Biochemist: The target is small nuclear ribonucleoprotein Sm D2: MSDPKIQDLLNKPRSELTEYEVGLVEEYEFTTGPLSLLQTATRTHTQVLISCRNNRKILARVKAFDRHCNMVLENVKEMWTEKPKGGKGRGVNKDRFISKMFLRGDSVILVLLS

The starting nanobody, numbered sequentially along the chain, is: EVQLLESGGGLVQPGGSLRLSCAASGRTSGIVIMAWFRQAPGKERELVSEIIIGGSTDYADSVKGRFTISRDNSKNTLYLQMNSLKPEDTAVYYCNAEVADGTRLIDYWGQGTLVTVSS

This is the structural model for those sequences.
């Protein structure tokens, strides 16, 4: 059950939080927020679908992650659409397989359990 | 580029202990995985233990409860505390680091340190 005050802390800039309050926010994020999805996926070896800022979609198993959503991914299917040279014509769907890769958290838009 | 230098190997009796060290130097800020592997004569190199971003650790079943991996970030040094050693732990132990270069992970390896468990 979340602390009633936690919502107030989540609405503040991190620079306005004490070190104790940062700890409360981080614990909440790992137990109830988006990071709990990654923790669950890592523990259960479940695939995730990740939307990235460079228009790539990634289907992968999460081997490890940190609180900034930096991730080590395995069994990766990376998917994207390429425009023809010169910008004319229909885009082409592409994919590739990568056995292991690193993904910076700042590239991540959305994570879904698959 | 990252350089890895192992130390701490040697001869030890069954039931004994050793602590392996691996000093990392160079461009160490990009390291996302550090690991110990071992290779016994006539066998394939196998993962012994690893420590990954976020602090997550893992161990081969054969060493769980006996070996402990740890990392001292201030010294850029990886450790493997090996307790209750058995003759089947005899192998060359290699330090491995995987370094992020964009989305790629690039492996770096040390030269290895020999551990012999024998009476």
């Amino acid at each position: 059950m979340s602390d009633p005050k936690i919502q107030d802390l989540l609405n503040k800039p991190r620079s306005e939080l004490t070190e104790y309050e940062v700890g409360l926010v981080e614990e909440y994020e790992f137990t109830t927020g988006p990071l709990s999805l990654l923790q669950t996926a890592t523990r259960t070896h479940t695939q995730v679908l990740i939307s990235c800022r460079n228009n790539r979609k990634i289907l992968a198993r999460v081997k490890a992650f940190d609180r900034h959503c930096n991730m080590v991914l395995e069994n990766v299917k990376e998917m994207w659409t390429e425009k023809p040279k010169g910008g004319k014509g229909r885009g082409v769907n592409k994919d590739r397989f990568i056995s292991k890769m690193f993904l910076r958290g700042d590239s991540v838009i959305l994570v879904l359990l698959s | 580029e990252v350089q890895l230098l192992e130390s701490g190997g040697g001869l030890v009796q069954p039931g004994g202990s050793l602590r392996l060290s691996c000093a990392a130097s160079g461009r160490t800020s990009g390291i996302v995985i550090m690991a110990w592997f071992r290779q016994a004569p006539g066998k394939e190199r196998e993962l012994v233990s690893e420590i990954i971003i976020g602090g997550s650790t893992d161990y081969a079943d054969s060493v769980k409860g006996r070996f402990t991996i740890s990392r001292d970030n201030s010294k850029n040094t990886l450790y493997l505390q090996m307790n209750s050693l058995k003759p089947e732990d005899t192998a060359v132990y290699y330090c491995n680091a995987e370094v992020a270069d964009g989305t790629r992970l690039i492996d770096y390896w040390g030269q290895g340190t020999l551990v012999t468990v024998s009476s």

Structural biologist: Every structure and binding effect we discuss is computed, not measured.

Biochemist: Does the G54R substitution tend to improve or spoil binding?

Structural biologist: It is predicted to spoil it badly. The binder's Gly54, in CDR2, only grazes the target's Phe65 and Asp66, and with arginine the complex cannot be placed reliably. The loop may need glycine's small size or backbone freedom.

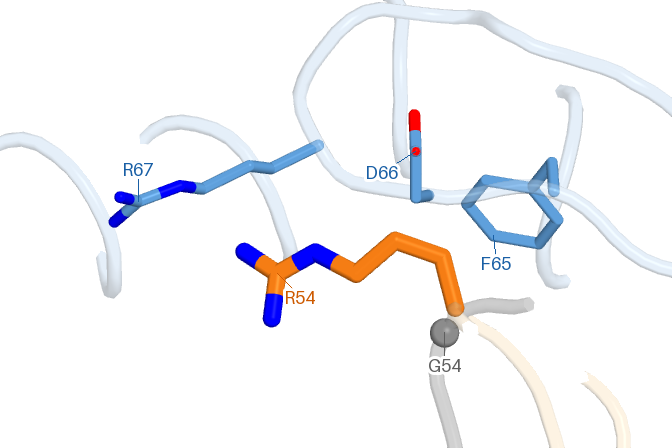
G54R laid onto the parent's pose near target Phe65, Asp66 and Arg67, with the old side chain gray, the new one orange and target residues blue, as in all close-ups. Here and below, any dashes link polar atoms that lie close in one sampled model; the text follows the consensus of the predictions, so the two can differ.

Biochemist: If we introduce L105F, should we expect the binder to improve?

Structural biologist: No, expect a steep decline. Leu105, in the binder's CDR3, rests against the target's Lys100, Met101 and Phe102. Phenylalanine leaves no dependable binding arrangement. It is still hydrophobic, so its rigid ring is probably the wrong shape for this strand.

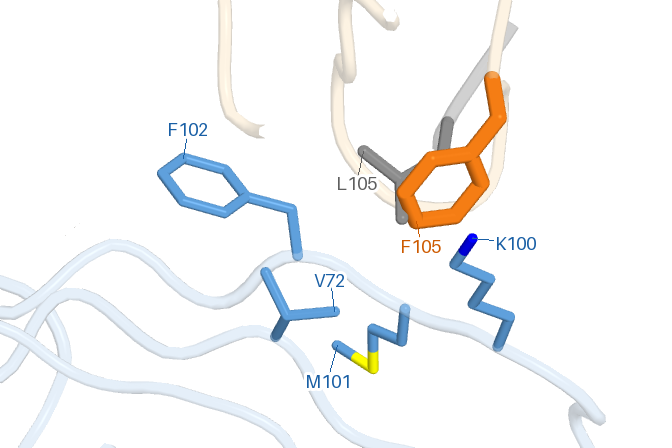
L105F with target Val72, Lys100, Met101 and Phe102.

Biochemist: So if I introduce I33L, does binding go down?

Structural biologist: Yes, predicted binding drops sharply. The binder's Ile33, in CDR1, only brushes target Val72 and Lys100, yet leucine makes the placement uncertain. Such faint contacts don't explain the loss; isoleucine may instead support the nanobody's own structure.

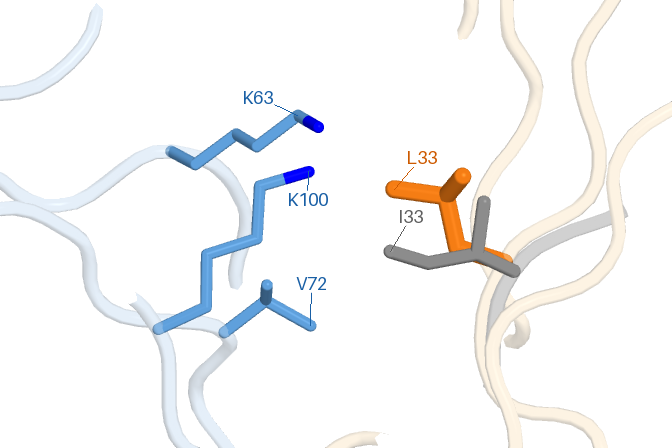
I33L with target Lys63, Val72 and Lys100.

Biochemist: Do I31V and I52N together tend to help or hurt?

Structural biologist: They hurt greatly in the prediction, and no convincing complex emerges. The binder's Ile31, in CDR1, has no lasting target contact, while its Ile52, in CDR2, lies against target Lys63, Ala64 and Val72. Polar asparagine on that greasy patch is the likelier culprit, but the pair cannot be separated.

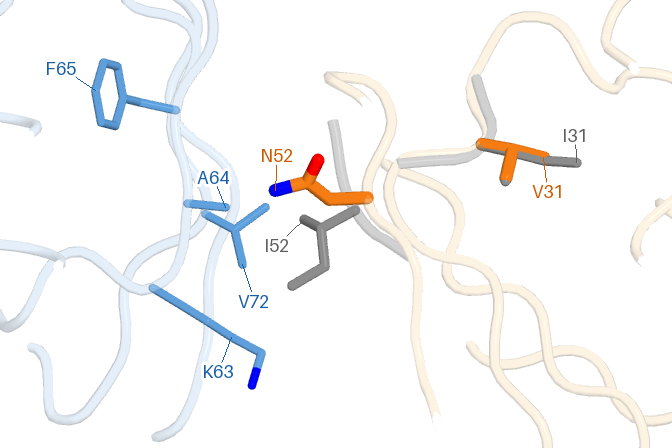
I31V and I52N laid onto the parent's pose near target Lys63, Ala64, Phe65 and Val72.

Biochemist: Should we expect an improvement from V32F?

Structural biologist: No, expect a decline. The binder's Val32, in CDR1, leans on target Phe102. Aromatic rings can stack, but this candidate has no trustworthy placement, which suggests there is too little room for another ring.

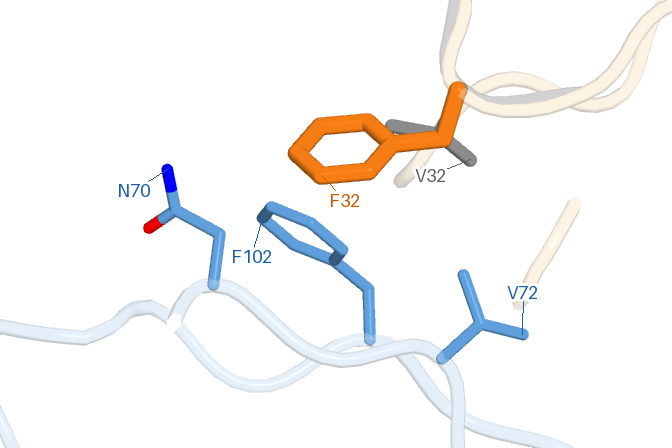
V32F laid onto the parent's pose near target Asn70, Val72 and Phe102.

Biochemist: If I introduce S56T, does binding go down?

Structural biologist: No, it is predicted to go up. Ser56, in the binder's CDR2, scarcely reaches target Ala64, whereas threonine sits snugly against it, presumably through its extra methyl group. The binder's Ile53 also gains contact with target Phe65. This candidate becomes the parent sequence, the one we build on and compare against.

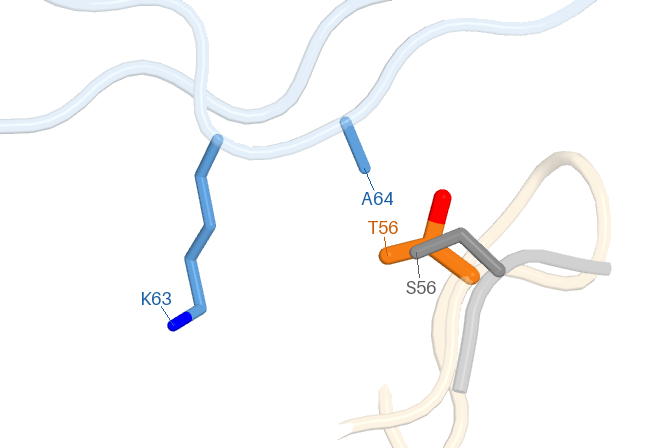
S56T with target Lys63 and Ala64.

Biochemist: Could you tell me whether I53V tends to improve or spoil binding?

Structural biologist: It spoils modelled binding severely. The binder's Ile53, in CDR2, nestles against target Phe65, Asn70, Met71 and Val72. Valine, a carbon shorter, merely skims the area, and the binder's Thr56 loses its hold on target Ala64. This position seems to need the reach.

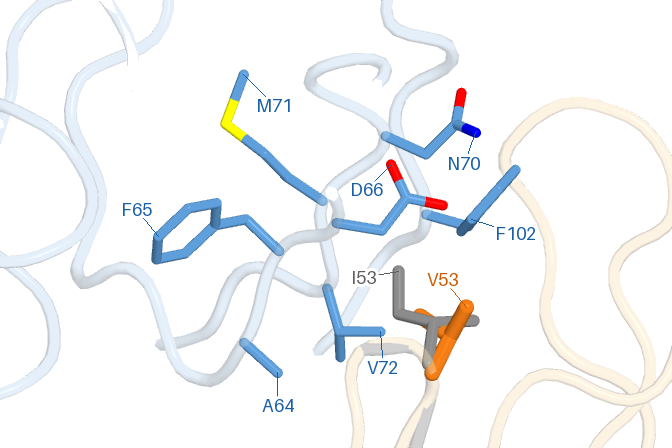
I53V with target Ala64, Phe65, Asn70, Met71 and Val72.

Biochemist: If we introduce I53L with G55R, should the binder improve?

Structural biologist: Yes, improvement is expected. The binder's Leu53 keeps isoleucine's contacts and adds target Ala64. Its Gly55 has no steady partner, but arginine there lies against target Phe30, on a helix, and hydrogen-bonds to the backbone of target Phe65. A long side chain with a hydrogen-donating tip suits both jobs, though this candidate cannot divide the credit between the substitutions. Binder Leu105 slips off target Met101, but both substitutions join the parent sequence.

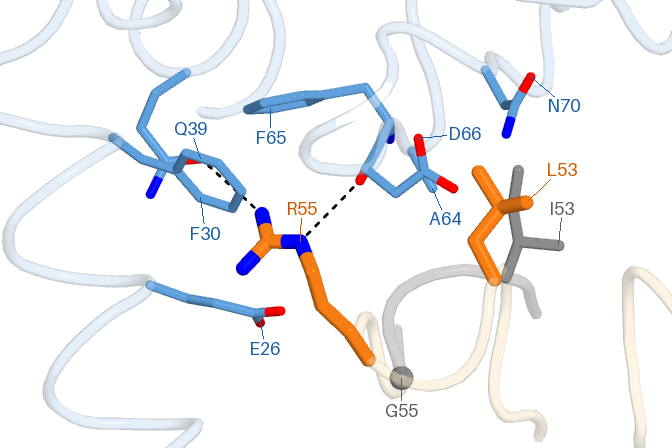
I53L and G55R with target Glu26, Phe30, Gln39, Ala64, Phe65 and Asn70.

Biochemist: And with L105D, does binding go down?

Structural biologist: Yes, the predicted drop is large. The binder's Leu105 covers target Lys100 and Phe102, while aspartate hardly meets the lysine, despite their opposite charges. Binder Thr103 also loses its contact with target Met101 and its backbone hydrogen bond to target Phe102. Leucine's nonpolar fit apparently holds CDR3 against this strand.

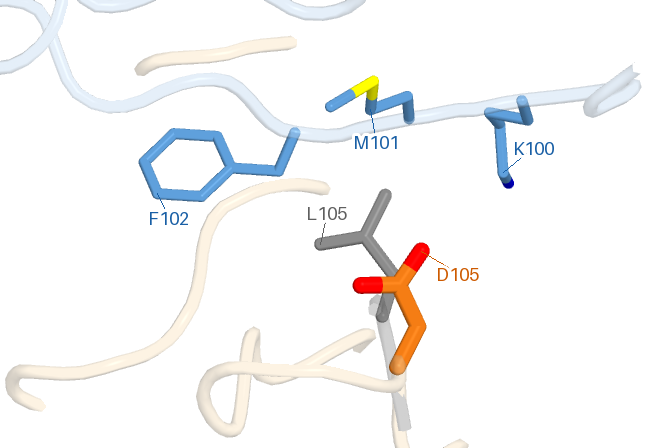
L105D with target Lys100, Met101 and Phe102.

Biochemist: Does G102R tend to help or hurt?

Structural biologist: It seems to do neither in the prediction. The binder's Gly102, in CDR3, is only just within reach of the target's Phe102, and so is arginine, which probably points into solvent. The parent sequence keeps glycine.

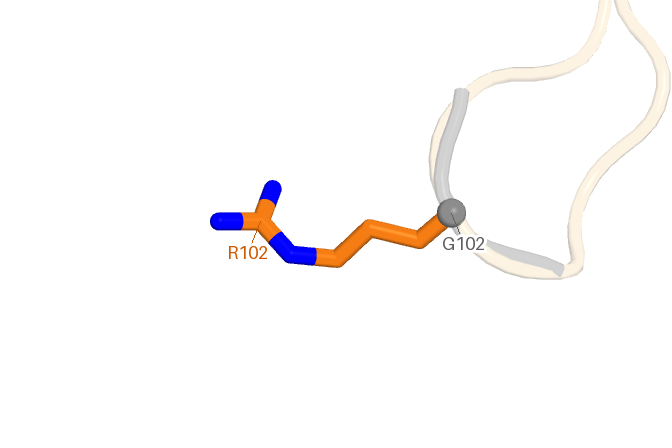
G102R, with no target residue close enough to be drawn.

Biochemist: Should we expect V32L with A100L to improve the binder?

Structural biologist: No, expect a major decline. The binder's Val32 and its CDR3 residue Ala100 both contact target Phe102, and with leucines at both the complex has no reliable arrangement. Crowding around the ring is plausible, but either substitution could be responsible.

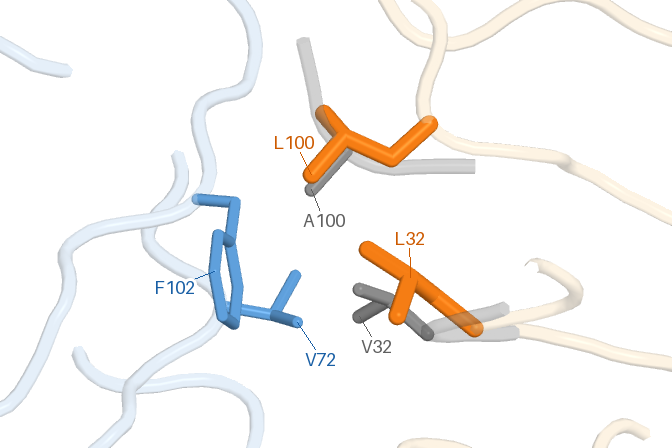
V32L and A100L with target Val72 and Phe102.

Biochemist: So if I introduce R55G, does binding go down?

Structural biologist: Yes, it drops in the model. Glycine gives up the contact with target Phe30 and the hydrogen bond to the target's Phe65 backbone. Binder Leu53 picks up target Asp66, but both it and Thr56 let go of target Ala64. With Leu53 retained, this shows that Arg55 itself contributes, so it stays.

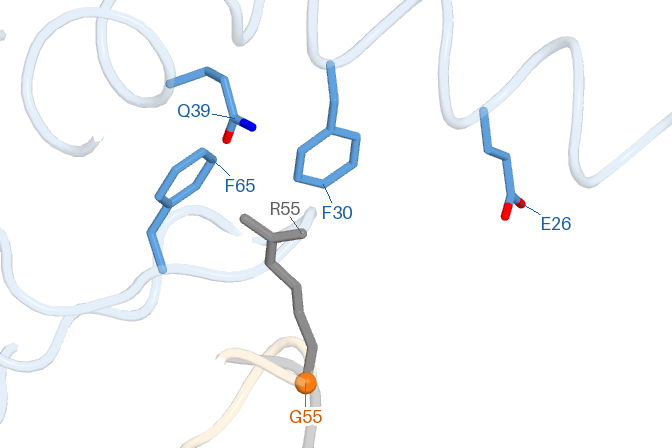
R55G with target Glu26, Phe30, Gln39 and Phe65.

Biochemist: Do I52D and L53M together tend to improve or spoil binding?

Structural biologist: They are predicted to spoil it badly, leaving no credible placement. The binder's Ile52 and Leu53 cover the target strands around Ala64 and Val72. Burying aspartate's charge there would be costly, and flexible methionine may fit less firmly, but neither effect is isolated.

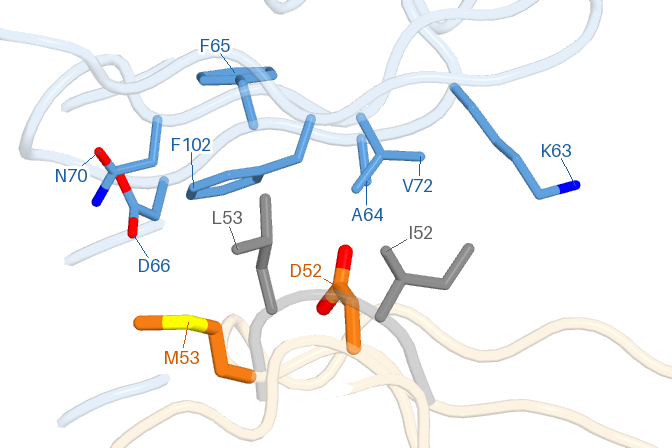
I52D and L53M laid onto the parent's pose near target Lys63, Ala64, Phe65, Asn70 and Val72.

Biochemist: If we introduce I52V, should we expect an improvement?

Structural biologist: No, expect no meaningful change. Valine meets target Lys63, Ala64 and Val72 just as isoleucine does, and binder Leu105 regains target Met101. Nonpolar character seems to matter more here than exact length. The parent sequence keeps Ile52.

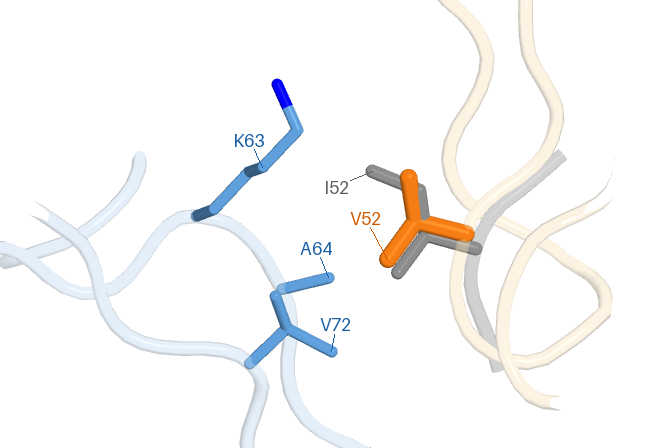
I52V with target Lys63, Ala64 and Val72.

Biochemist: With V32I and A100K, does binding go down?

Structural biologist: No, predicted binding holds steady. Both new residues preserve the contact with target Phe102, although the introduced lysine comes near the target's Arg104, another positive charge. Isoleucine branches as valine does, and lysine's slender chain may bend around the ring. Opposing effects could also cancel. Neither substitution is kept.

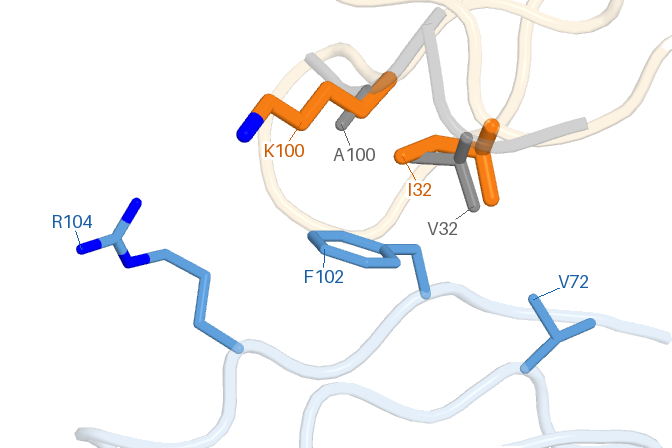
V32I and A100K with target Val72, Phe102 and Arg104.

Biochemist: Does D58L tend to help or hurt?

Structural biologist: Neither, by the prediction. Asp58, in the binder's CDR2, only fleetingly meets target Lys63, and leucine does the same. The negative charge appears to contribute little, and the parent sequence is unchanged.

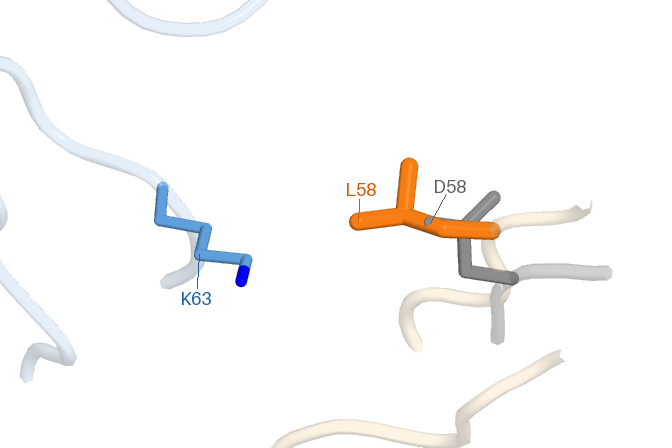
D58L with target Lys63.

Biochemist: Should we expect the binder to improve with I33F?

Structural biologist: No, expect a decline. Phenylalanine keeps isoleucine's faint contact with target Lys100 but not with target Val72. Binder Leu105 regains target Met101, yet Leu53 loses target Asn70 and Arg55 loses its hydrogen bond to target Phe65. Together with I33L, this suggests that the shape at position 33 helps position the neighboring CDR2.

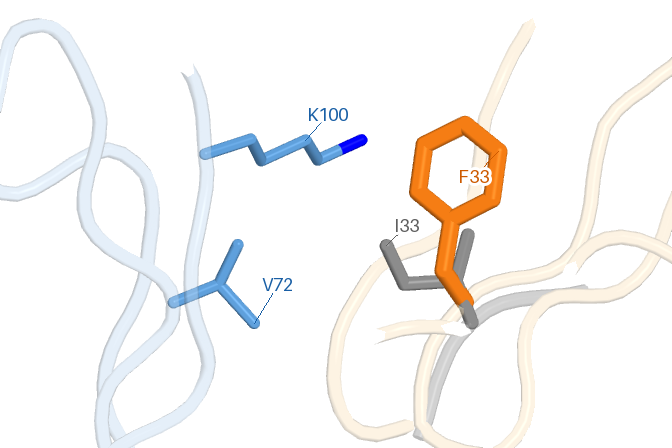
I33F with target Val72 and Lys100.

Biochemist: If I introduce A100L alone, does binding go down?

Structural biologist: Yes, a steep fall is predicted. Leucine touches target Phe102 as alanine does, but binder Leu53 loses target Asn70 and Met71, and binder Thr103 loses target Met101. So A100L is harmful even without V32L. Since lysine is tolerated alongside V32I, I suspect leucine's branched bulk, rather than its length, pushes the binder out of place.

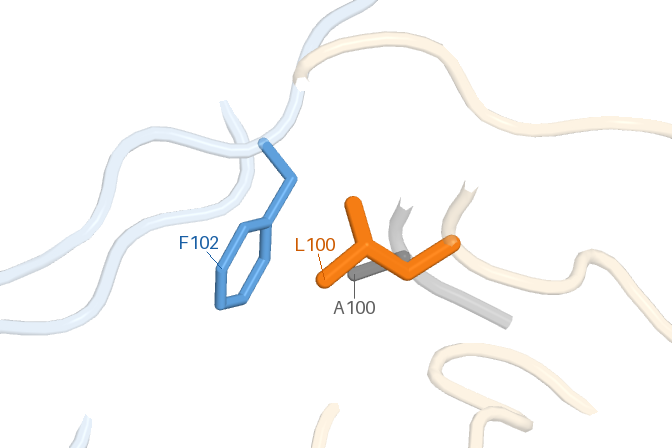
A100L with target Phe102.

Biochemist: Does D58Y tend to improve or spoil binding?

Structural biologist: It seems to do neither in the model. Aspartate's weak contact with target Lys63 disappears, and tyrosine finds no stable partner. As with leucine, the position looks peripheral, and the substitution is not kept.

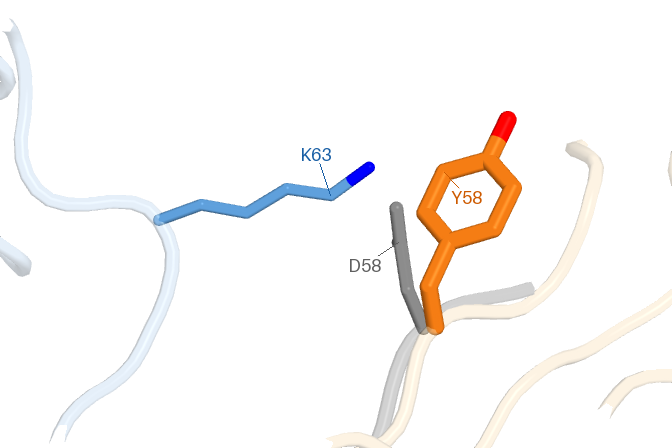
D58Y with target Lys63.

Biochemist: Which design comes out best overall?

Structural biologist: The one carrying S56T, I53L and G55R. It is predicted to bind far better than the starting nanobody, with moderate confidence in the modelled interface. Its sequence is: EVQLLESGGGLVQPGGSLRLSCAASGRTSGIVIMAWFRQAPGKERELVSEIILGRTTDYADSVKGRFTISRDNSKNTLYLQMNSLKPEDTAVYYCNAEVADGTRLIDYWGQGTLVTVSS

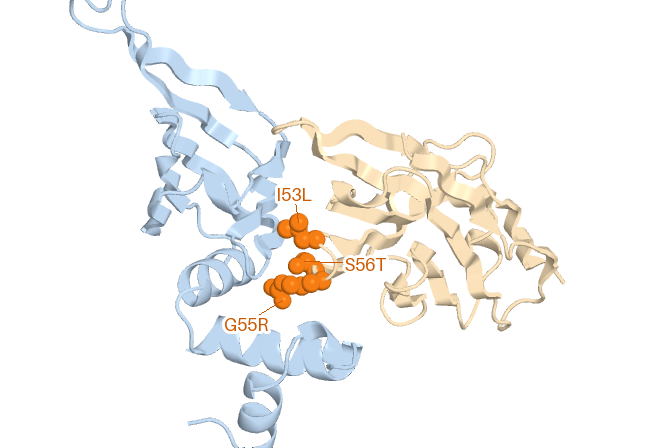
The whole final complex, with the target pale blue, the binder pale orange and side chains that differ from the start as orange spheres.

Biochemist: What does this target want from a binder?

Structural biologist: The predictions favor closely fitted nonpolar side chains on its strands, supported by polar contacts. In CDR2, that means isoleucine or valine at 52 and leucine at 53 over the target's Ala64 and Val72 patch, threonine at 56 against target Ala64, and arginine at 55 reaching target Phe30 and the Phe65 backbone.

Around target Phe102, they favor the binder's compact Val32 and Ala100, its Leu105, and the backbone hydrogen bond from its Thr103. Salt bridges from binder Glu50 to target Lys63 and from binder Glu98 to target Lys100 are present in both the starting and final models, though no substitution probes them.

Binder positions 58 and 102 accept the changes tried without benefit, whereas Gly54 and Ile33 are best left alone despite their light contacts. The predictions argue against rings at binder positions 32 and 105, aspartate at 105, leucine at 100 and shortening 53 to valine. They also disfavor polar residues at 52, although that evidence comes only from paired substitutions.